Designing a nanobody against BaeR

The target is the transcriptional regulatory protein BaeR from Lachnospiraceae, possibly a single domain of it: MVGKSECTVTPTEFRLLKILAENKGKLLTYDVLLEQLWDCNGQFVDKHTLAVNINRLRKKIEDAEHKYISNVYGMGYQWVG

The starting binder is a nanobody: QVQLVESGGGLVQAGGSLRLSCAASGYISSHYIMGWFRQAPGKEREGVAAMFWGNGKTLYADSVKGRFTISRDKGKNTVYLQMDSLKPEDTATYYCAAIDTGPYGTGEFQWGQGTQVTVSS

Folding the sequences together gives this model.
């Protein structure tokens, strides 16, 4: 099976992808990520909403062979590539 | 680190089509993500489409779903954006972007100089 898949992402999901990829290998704390997302779309983003968006993004870009985002429980997220 | 050169922008009627090209000079590893962003005056730059170079997986902003297609020619180190059913709200400067997310990559986006797309009603 030739694997080309495509997904639609929201503006927040696309912004998360950009932020995590350009900080590859660094733990980005919840506060740092929320600050980067605050007022980007004129919407409040809290830690729960951040987690929802991270999980949606992971489902769109990750598979059994390609893991990109690690949850660092209690602290934040990291692009692990 | 790569250098990116966009081409293919222009003025087009609503409903029309354009194809953008972005040629990369330099090595493109399987760890690259390449794609397109756009910026209209007074707006922040937003993602349009992205491609994971290693596995060919593609992502699209929901605003362009079904109208835009990102593709590549690996032999030419070139990524394309086919833009169909263009709307006036697609008017923006379109930037090619690339980032090496691998262990030896800088983790910094490389940007082209941008190409203008103007869609008249």
């Amino acid at each position: 099976m030739v694997g080309k898949s495509e997904c639609t992402v929201t503006p927040t999901e696309f912004r998360l992808l950009k932020i995590l990829a350009e900080n590859k290998g660094k733990l980005l704390t919840y506060d740092v990520l929320l600050e980067q997302l605050w007022d980007c779309n004129g919407q409040f983003v809290d830690k729960h909403t951040l987690a929802v968006n991270i999980n949606r993004l992971r489902k769109k870009i990750e598979d059994a062979e390609h893991k990109y985002i690690s949850n660092v429980y209690g602290m934040g997220y990291q692009w692990v590539g | 680190q790569v250098q990116l050169v966009e081409s293919g922008g222009g003025l087009v009627q609503a409903g029309g089509s354009l194809r953008l090209s972005c040629a990369a000079s330099g090595y493109i590893s399987s760890h690259y993500i390449m794609g397109w962003f756009r910026q209209a005056p007074g707006k922040e730059r937003e993602g349009v489409a992205a491609m994971f170079w290693g596995n060919g997986k593609t992502l699209y902003a929901d605003s362009v779903k079904g109208r835009f297609t990102i593709s590549r020619d690996k032999g030419k180190n070139t990524v394309y954006l086919q833009m169909d059913s263009l709307k006036p709200e697609d008017t923006a400067t379109y930037y090619c972007a690339a980032i090496d997310t691998g262990p030896y990559g800088t983790g910094e986006f490389q940007w082209g100089q941008g190409t203008q797309v103007t869609v008249s009603s």

The site includes the target's helical residues F14 to E22, K60 and I61, strand residues C7 to V9 and W79, and loop residues such as K24, D63, H66 and Y68. Numbering runs sequentially along each chain, without an antibody scheme. Nothing here has been made or tested, so structures and outcomes alike are computed. Each step changes the template, the best binder so far.

1. Is N55Y a predicted gain-of-affinity change? The binder's N55, in CDR2, rests against target H66. Yes, predicted affinity improves, and this variant becomes the template. Tyrosine keeps that contact, reaches target Y68, and hydrogen-bonds to target D63 and the I61 backbone. Its broad ring probably covers this patch better.

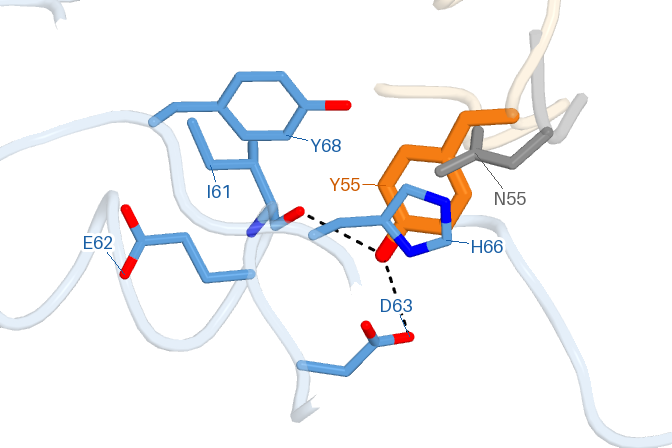
N55Y beside target I61, D63, H66 and Y68, with the old side chain gray, the new one orange and target residues blue. Here and below, any dashes link polar atoms that lie close in one sampled model; the text goes by what most predictions agree on, which may be fewer bonds.

2. Do A50S and G56R together strengthen modelled binding? In CDR2, A50 touches target F14, and G56 makes a backbone hydrogen bond to target S5. No, modelled binding gets much weaker. No reliable bound arrangement emerges, so either the added polarity or the lost glycine flexibility could be responsible.

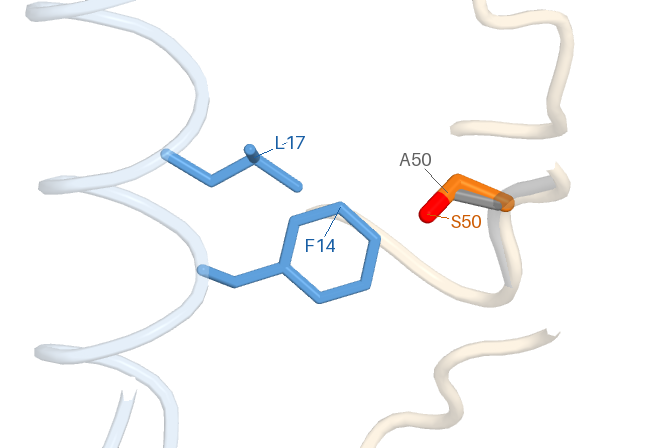
A50S, overlaid on the template's pose, near target F14 and L17.

3. What is the predicted verdict on Y55W? The template's tyrosine lies against target H66 and Y68 and bonds to D63 and I61. Neutral: predicted binding is about unchanged, and tyrosine stays. Tryptophan touches the same residues without the hydrogen bonds, suggesting that a large aromatic surface can serve just as well.

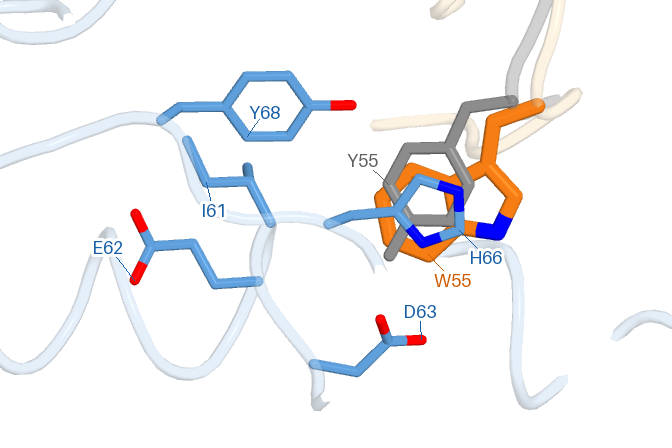
Y55W among target I61, D63, H66 and Y68.

4. Are H31F and Y55Q predicted to strengthen or weaken binding? H31 in CDR1 grazes target G81, while Y55 covers target H66 and Y68. They are predicted to weaken it. F31 finds no lasting contact, and Q55 hydrogen-bonds to target H66 and Y68 but loses I61 and D63. The missing ring is a plausible cause, though H31F may contribute.

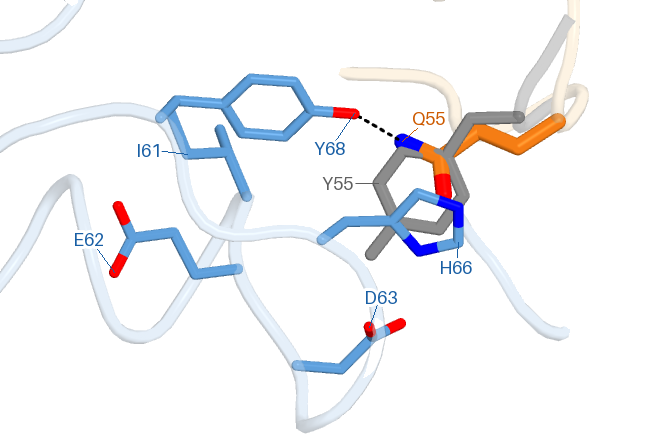
Y55Q beside target D63, H66 and Y68.

5. If the template acquires I99Y, which way would predicted binding move? I99 in CDR3 sits against the target helix at A21 and E22. Sharply downward, most likely. Tyrosine loses target A21 and only brushes E22, so its long, flat side chain seems to fit this spot poorly.

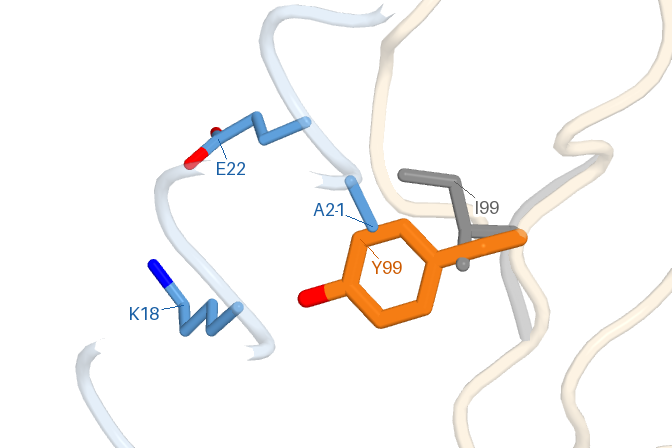
I99Y near target K18, A21 and E22.

6. Is F52W expected to gain affinity? F52 in CDR2 nestles among target I61, Y68 and W79. No, it reduces predicted affinity. Tryptophan reaches target L17 but loses W79, and the binder's T58 loses backbone bonds to target S5 and C7. The larger ring may shift CDR2.

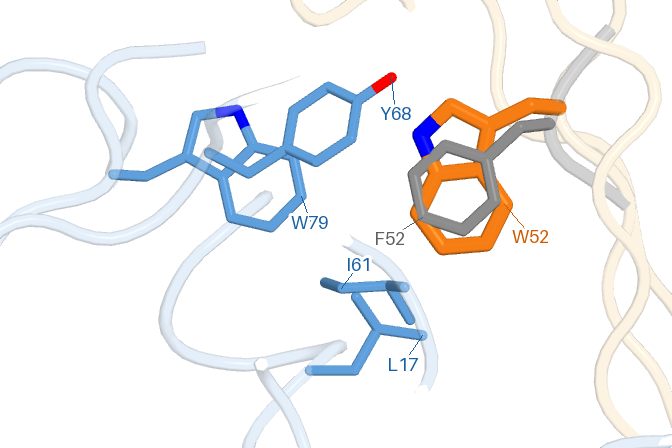
F52W among target L17, I61, Y68 and W79.

7. Do I33W and L59Y strengthen computed binding? I33 in CDR1 touches target W79, and L59 in CDR2 touches target V9 and I61. No, computed binding gets far weaker. The model cannot place this binder with confidence. Either bulky ring might crowd a spot that suits a smaller hydrophobic group.

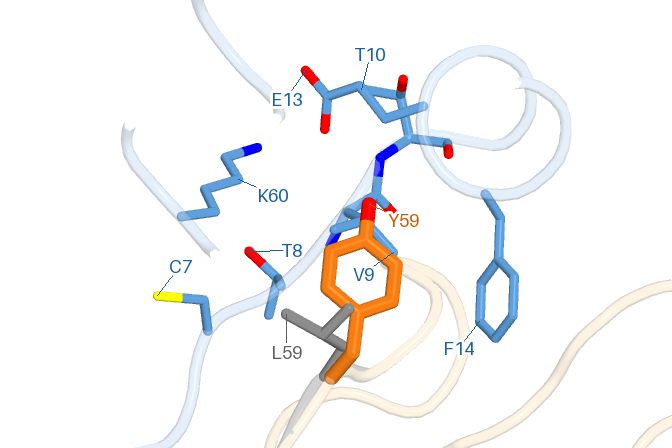
L59Y, overlaid on the template's pose, near target V9, F14 and K60.

8. How do G102R and T106L fare in the prediction? In CDR3, the G102 backbone hydrogen-bonds to target K24, which T106 skims. Neutral: predicted binding holds level, and neither is kept. Backbone bonds to target K24 pass from binder G102 and G105 to D100 and L106, apparently an even trade.

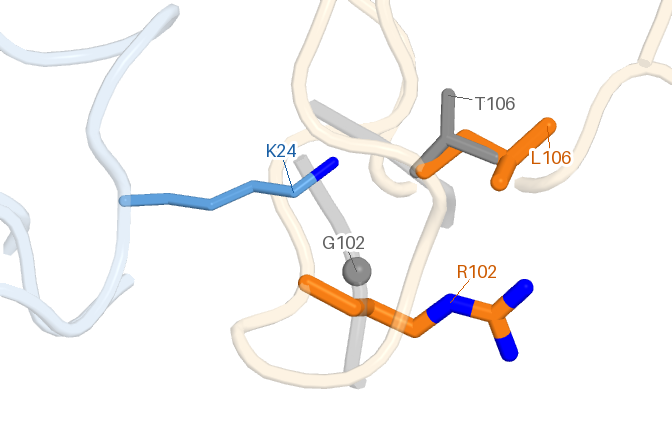
G102R and T106L near target K24.

9. Are F52I and G102L predicted to strengthen or weaken binding? F52 meets target I61, Y68 and W79, while G102 bonds to target K24. They are predicted to weaken it greatly. No dependable complex forms in the model. Removing the ring at 52 is a reasonable suspect, but the pair cannot be separated.

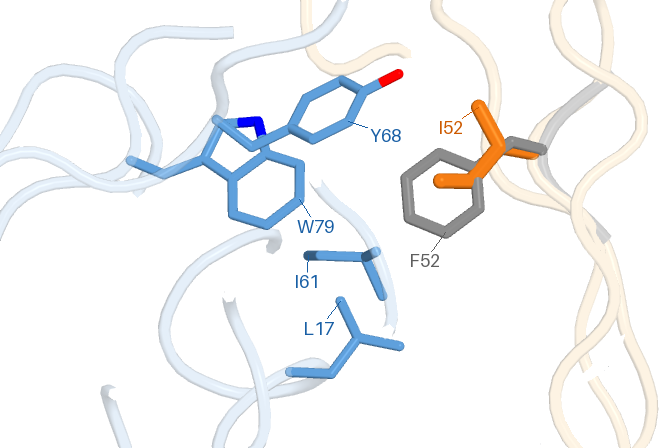
F52I with target L17, I61, Y68 and W79.

10. With F52Y and G107I, where would modelled binding go? F52 occupies that same hydrophobic patch, and G107 in CDR3 lightly touches target E22 and K24. Steeply downward, most likely. The binder's placement becomes uncertain, so this step cannot distinguish the effect of an added hydroxyl from that of a stiffer loop.

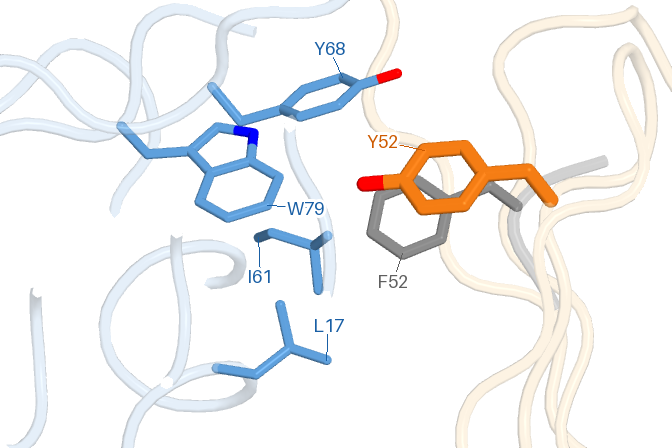
F52Y with target L17, I61, Y68 and W79.

11. Is Y55K a predicted gain in affinity? Y55 offers hydrogen bonds to target D63 and I61 and a ring to H66 and Y68. No, predicted affinity falls. Lysine retains those partners and even forms a salt bridge with target D63. Together with step 3, this suggests that a broad ring matters more here than polar pairing.

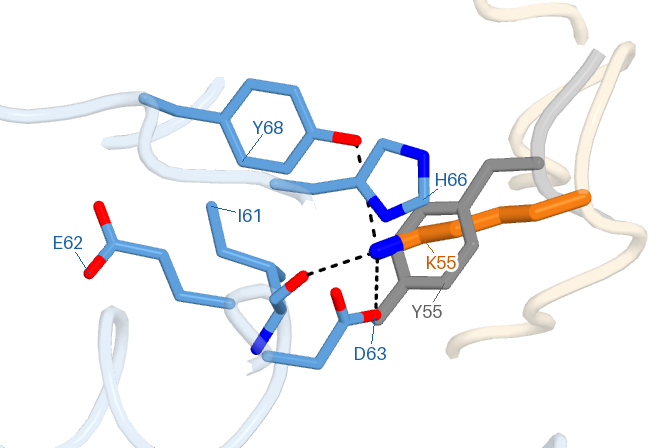
Y55K beside target I61, D63, H66 and Y68.

12. Do G102E and F109L strengthen predicted binding? In CDR3, G102 bonds to target K24 and F109 lies against target K18 and E22. Yes, predicted binding strengthens, and both enter the template. L109 keeps the helix contacts, while E102 only grazes target K24. The binder's D100 now bonds to that lysine and P103 reaches target V80 and G81, although its A50, K57 and T58 lose contacts. A resettled CDR3 may explain the gain, but neither change can take sole credit.

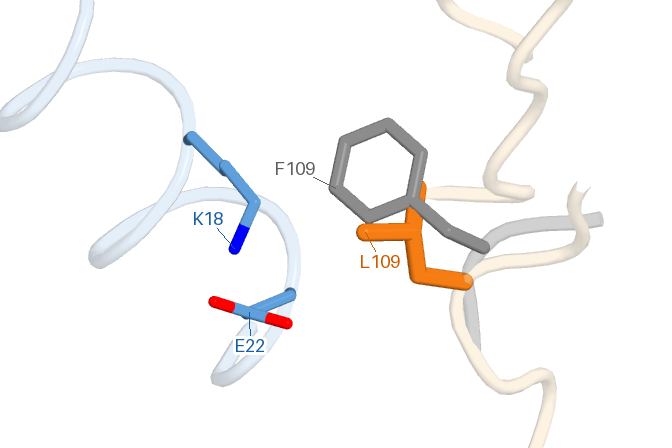
F109L against target K18 and E22.

13. What is the computed verdict on G105N? G105 in CDR3 now has only slight contact with target K24. Neutral: computed binding is essentially unchanged, so glycine stays. N105 makes a backbone hydrogen bond to that lysine, which seems to add little where the loop already holds it.

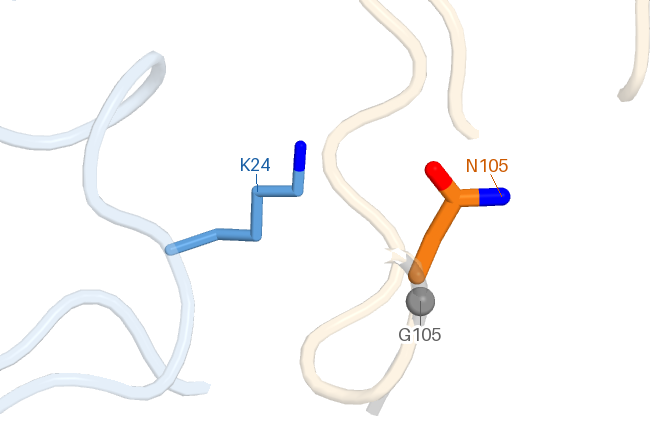
G105N near target K24.

14. Is L59Q predicted to strengthen or weaken binding? L59 lies against target V9 and I61. It is predicted to weaken it severely. The model finds no trustworthy binding position. Glutamine is close to leucine in size, so the likely problem is a polar amide among hydrophobic neighbors.

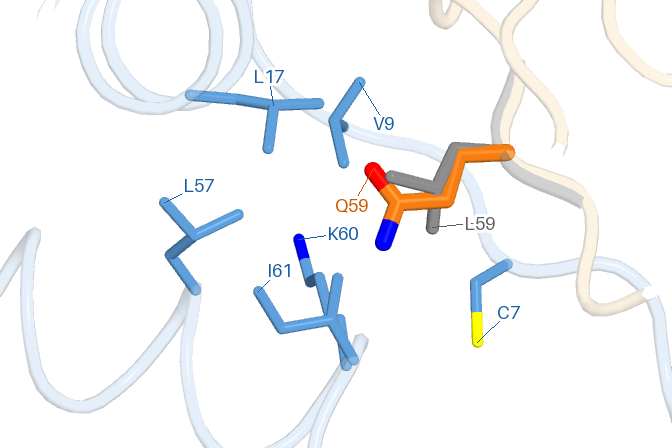
L59Q, overlaid on the template's pose, near target V9, L17, L57 and I61.

15. If the template takes F52Y alone, which way would predicted binding move? F52 contacts target I61, Y68 and W79. Far downward, most likely. Tyrosine loses target W79, and the binder's Y55 loses both target Y68 and its bond to I61. The patch appears to have no place for the hydroxyl, which could also account for step 10.

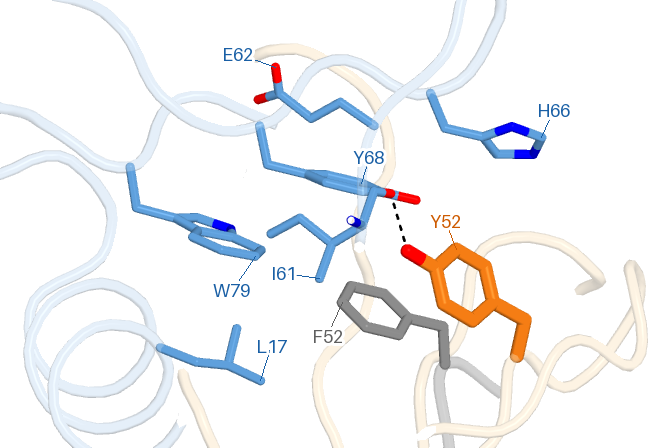
F52Y among target I61, H66, Y68 and W79.

16. Do M34L and G105N bring a predicted gain in affinity? M34 in CDR1 has no persistent target contact, and G105 skims target K24. No, predicted affinity is about the same, and neither is kept. L34 stays out of contact and N105 only brushes the lysine, so the interface probably changes little.

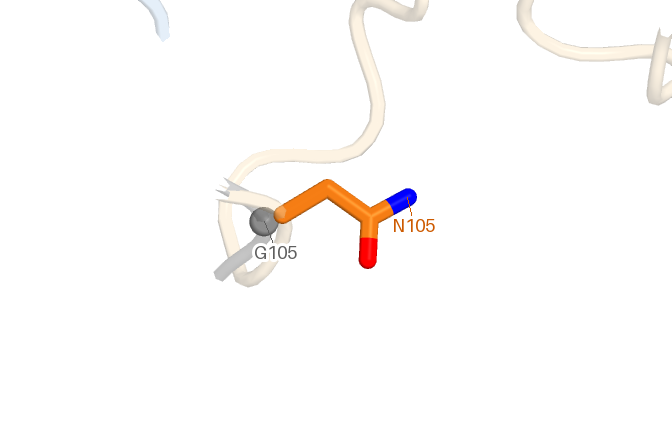
G105N, with no target residue close enough to be drawn.

17. Do F52I and Y55R strengthen modelled binding? Between them, these CDR2 rings cover target I61, H66, Y68 and W79. No, modelled binding gets much weaker. I52 keeps only target Y68, while R55 forms a salt bridge with target D63. As with lysine, charge seems a poor substitute for a ring, though the changes' shares are unknown.

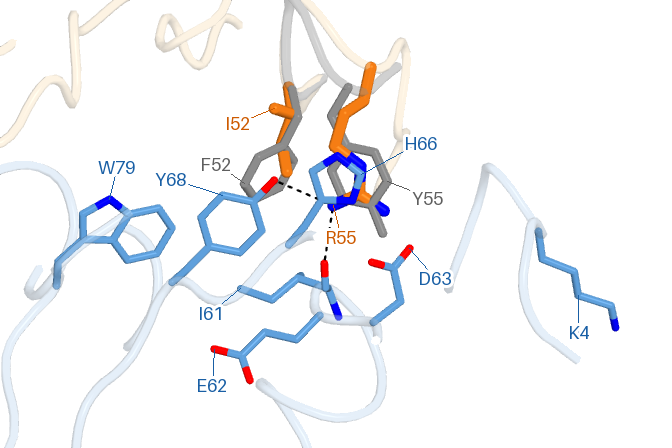
F52I and Y55R among target I61, D63, H66, Y68 and W79.

18. What is the predicted verdict on I99A? I99 rests against target A21 and E22. Strongly unfavorable, with much weaker predicted binding. Alanine makes no sustained contact, and the binder's G107 loses its backbone bond to target K24. With tyrosine also faring badly, this spot appears to need a medium-sized hydrophobic group.

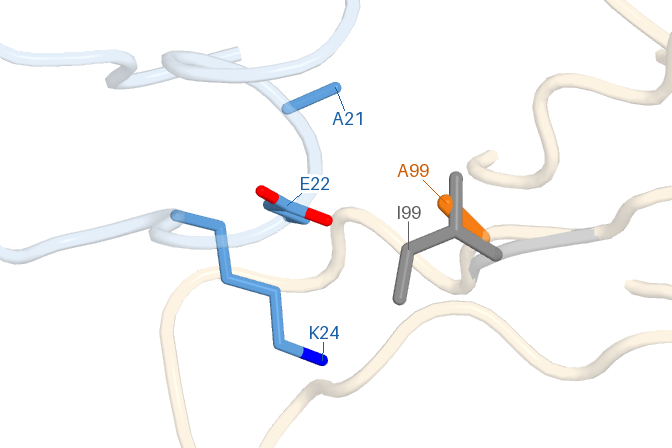
I99A near target A21, E22 and K24.

19. Are I33S and Y55H predicted to strengthen or weaken binding? I33 touches target W79, and Y55 spans target I61, D63, H66 and Y68. They are predicted to weaken it greatly. Serine loses W79, and histidine keeps H66 and the I61 bond but loses D63 and Y68. Both smaller side chains cover less of the target, and either may be responsible.

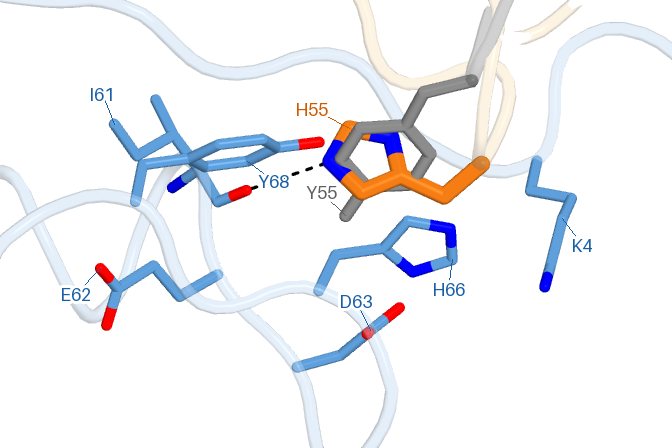
Y55H beside target I61, D63, H66 and Y68.

The best design overall comes from step 12. It carries N55Y, G102E and F109L and is predicted to bind far better than the start: QVQLVESGGGLVQAGGSLRLSCAASGYISSHYIMGWFRQAPGKEREGVAAMFWGYGKTLYADSVKGRFTISRDKGKNTVYLQMDSLKPEDTATYYCAAIDTEPYGTGELQWGQGTQVTVSS

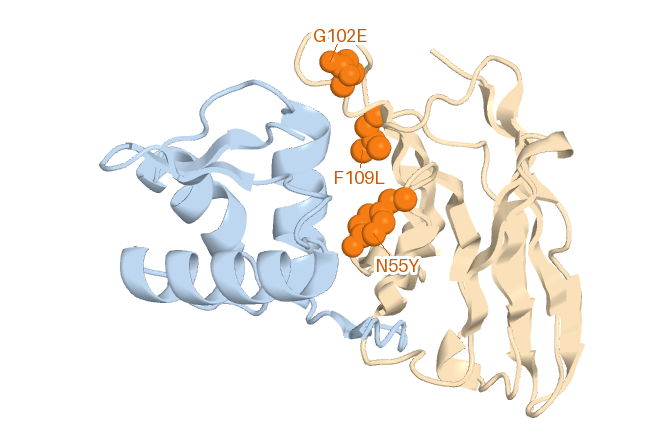
The final complex, with the target pale blue, the binder pale orange and side chains differing from the start as orange spheres.

The predictions favor a binder built on well-fitted hydrophobic side chains. They favor phenylalanine at 52 against target I61, Y68 and W79, tyrosine or tryptophan at 55 beside target H66 and Y68, leucine at 59 against target V9 and I61, and isoleucine at 99 against target A21 and E22. Isoleucine at 33 also looks worth keeping, though it is never changed alone. Around these, the modelled binder pairs its Y60 and D62 backbone with the target strand and its E44 with target R15.

CDR3 is more tolerant where it meets target K24, and the predictions favor E102 and L109 as a pair. They argue against enlarging F52 or giving it a hydroxyl, making 59 polar, swapping I99 for something much larger or smaller, and trading the ring at 55 for a salt bridge.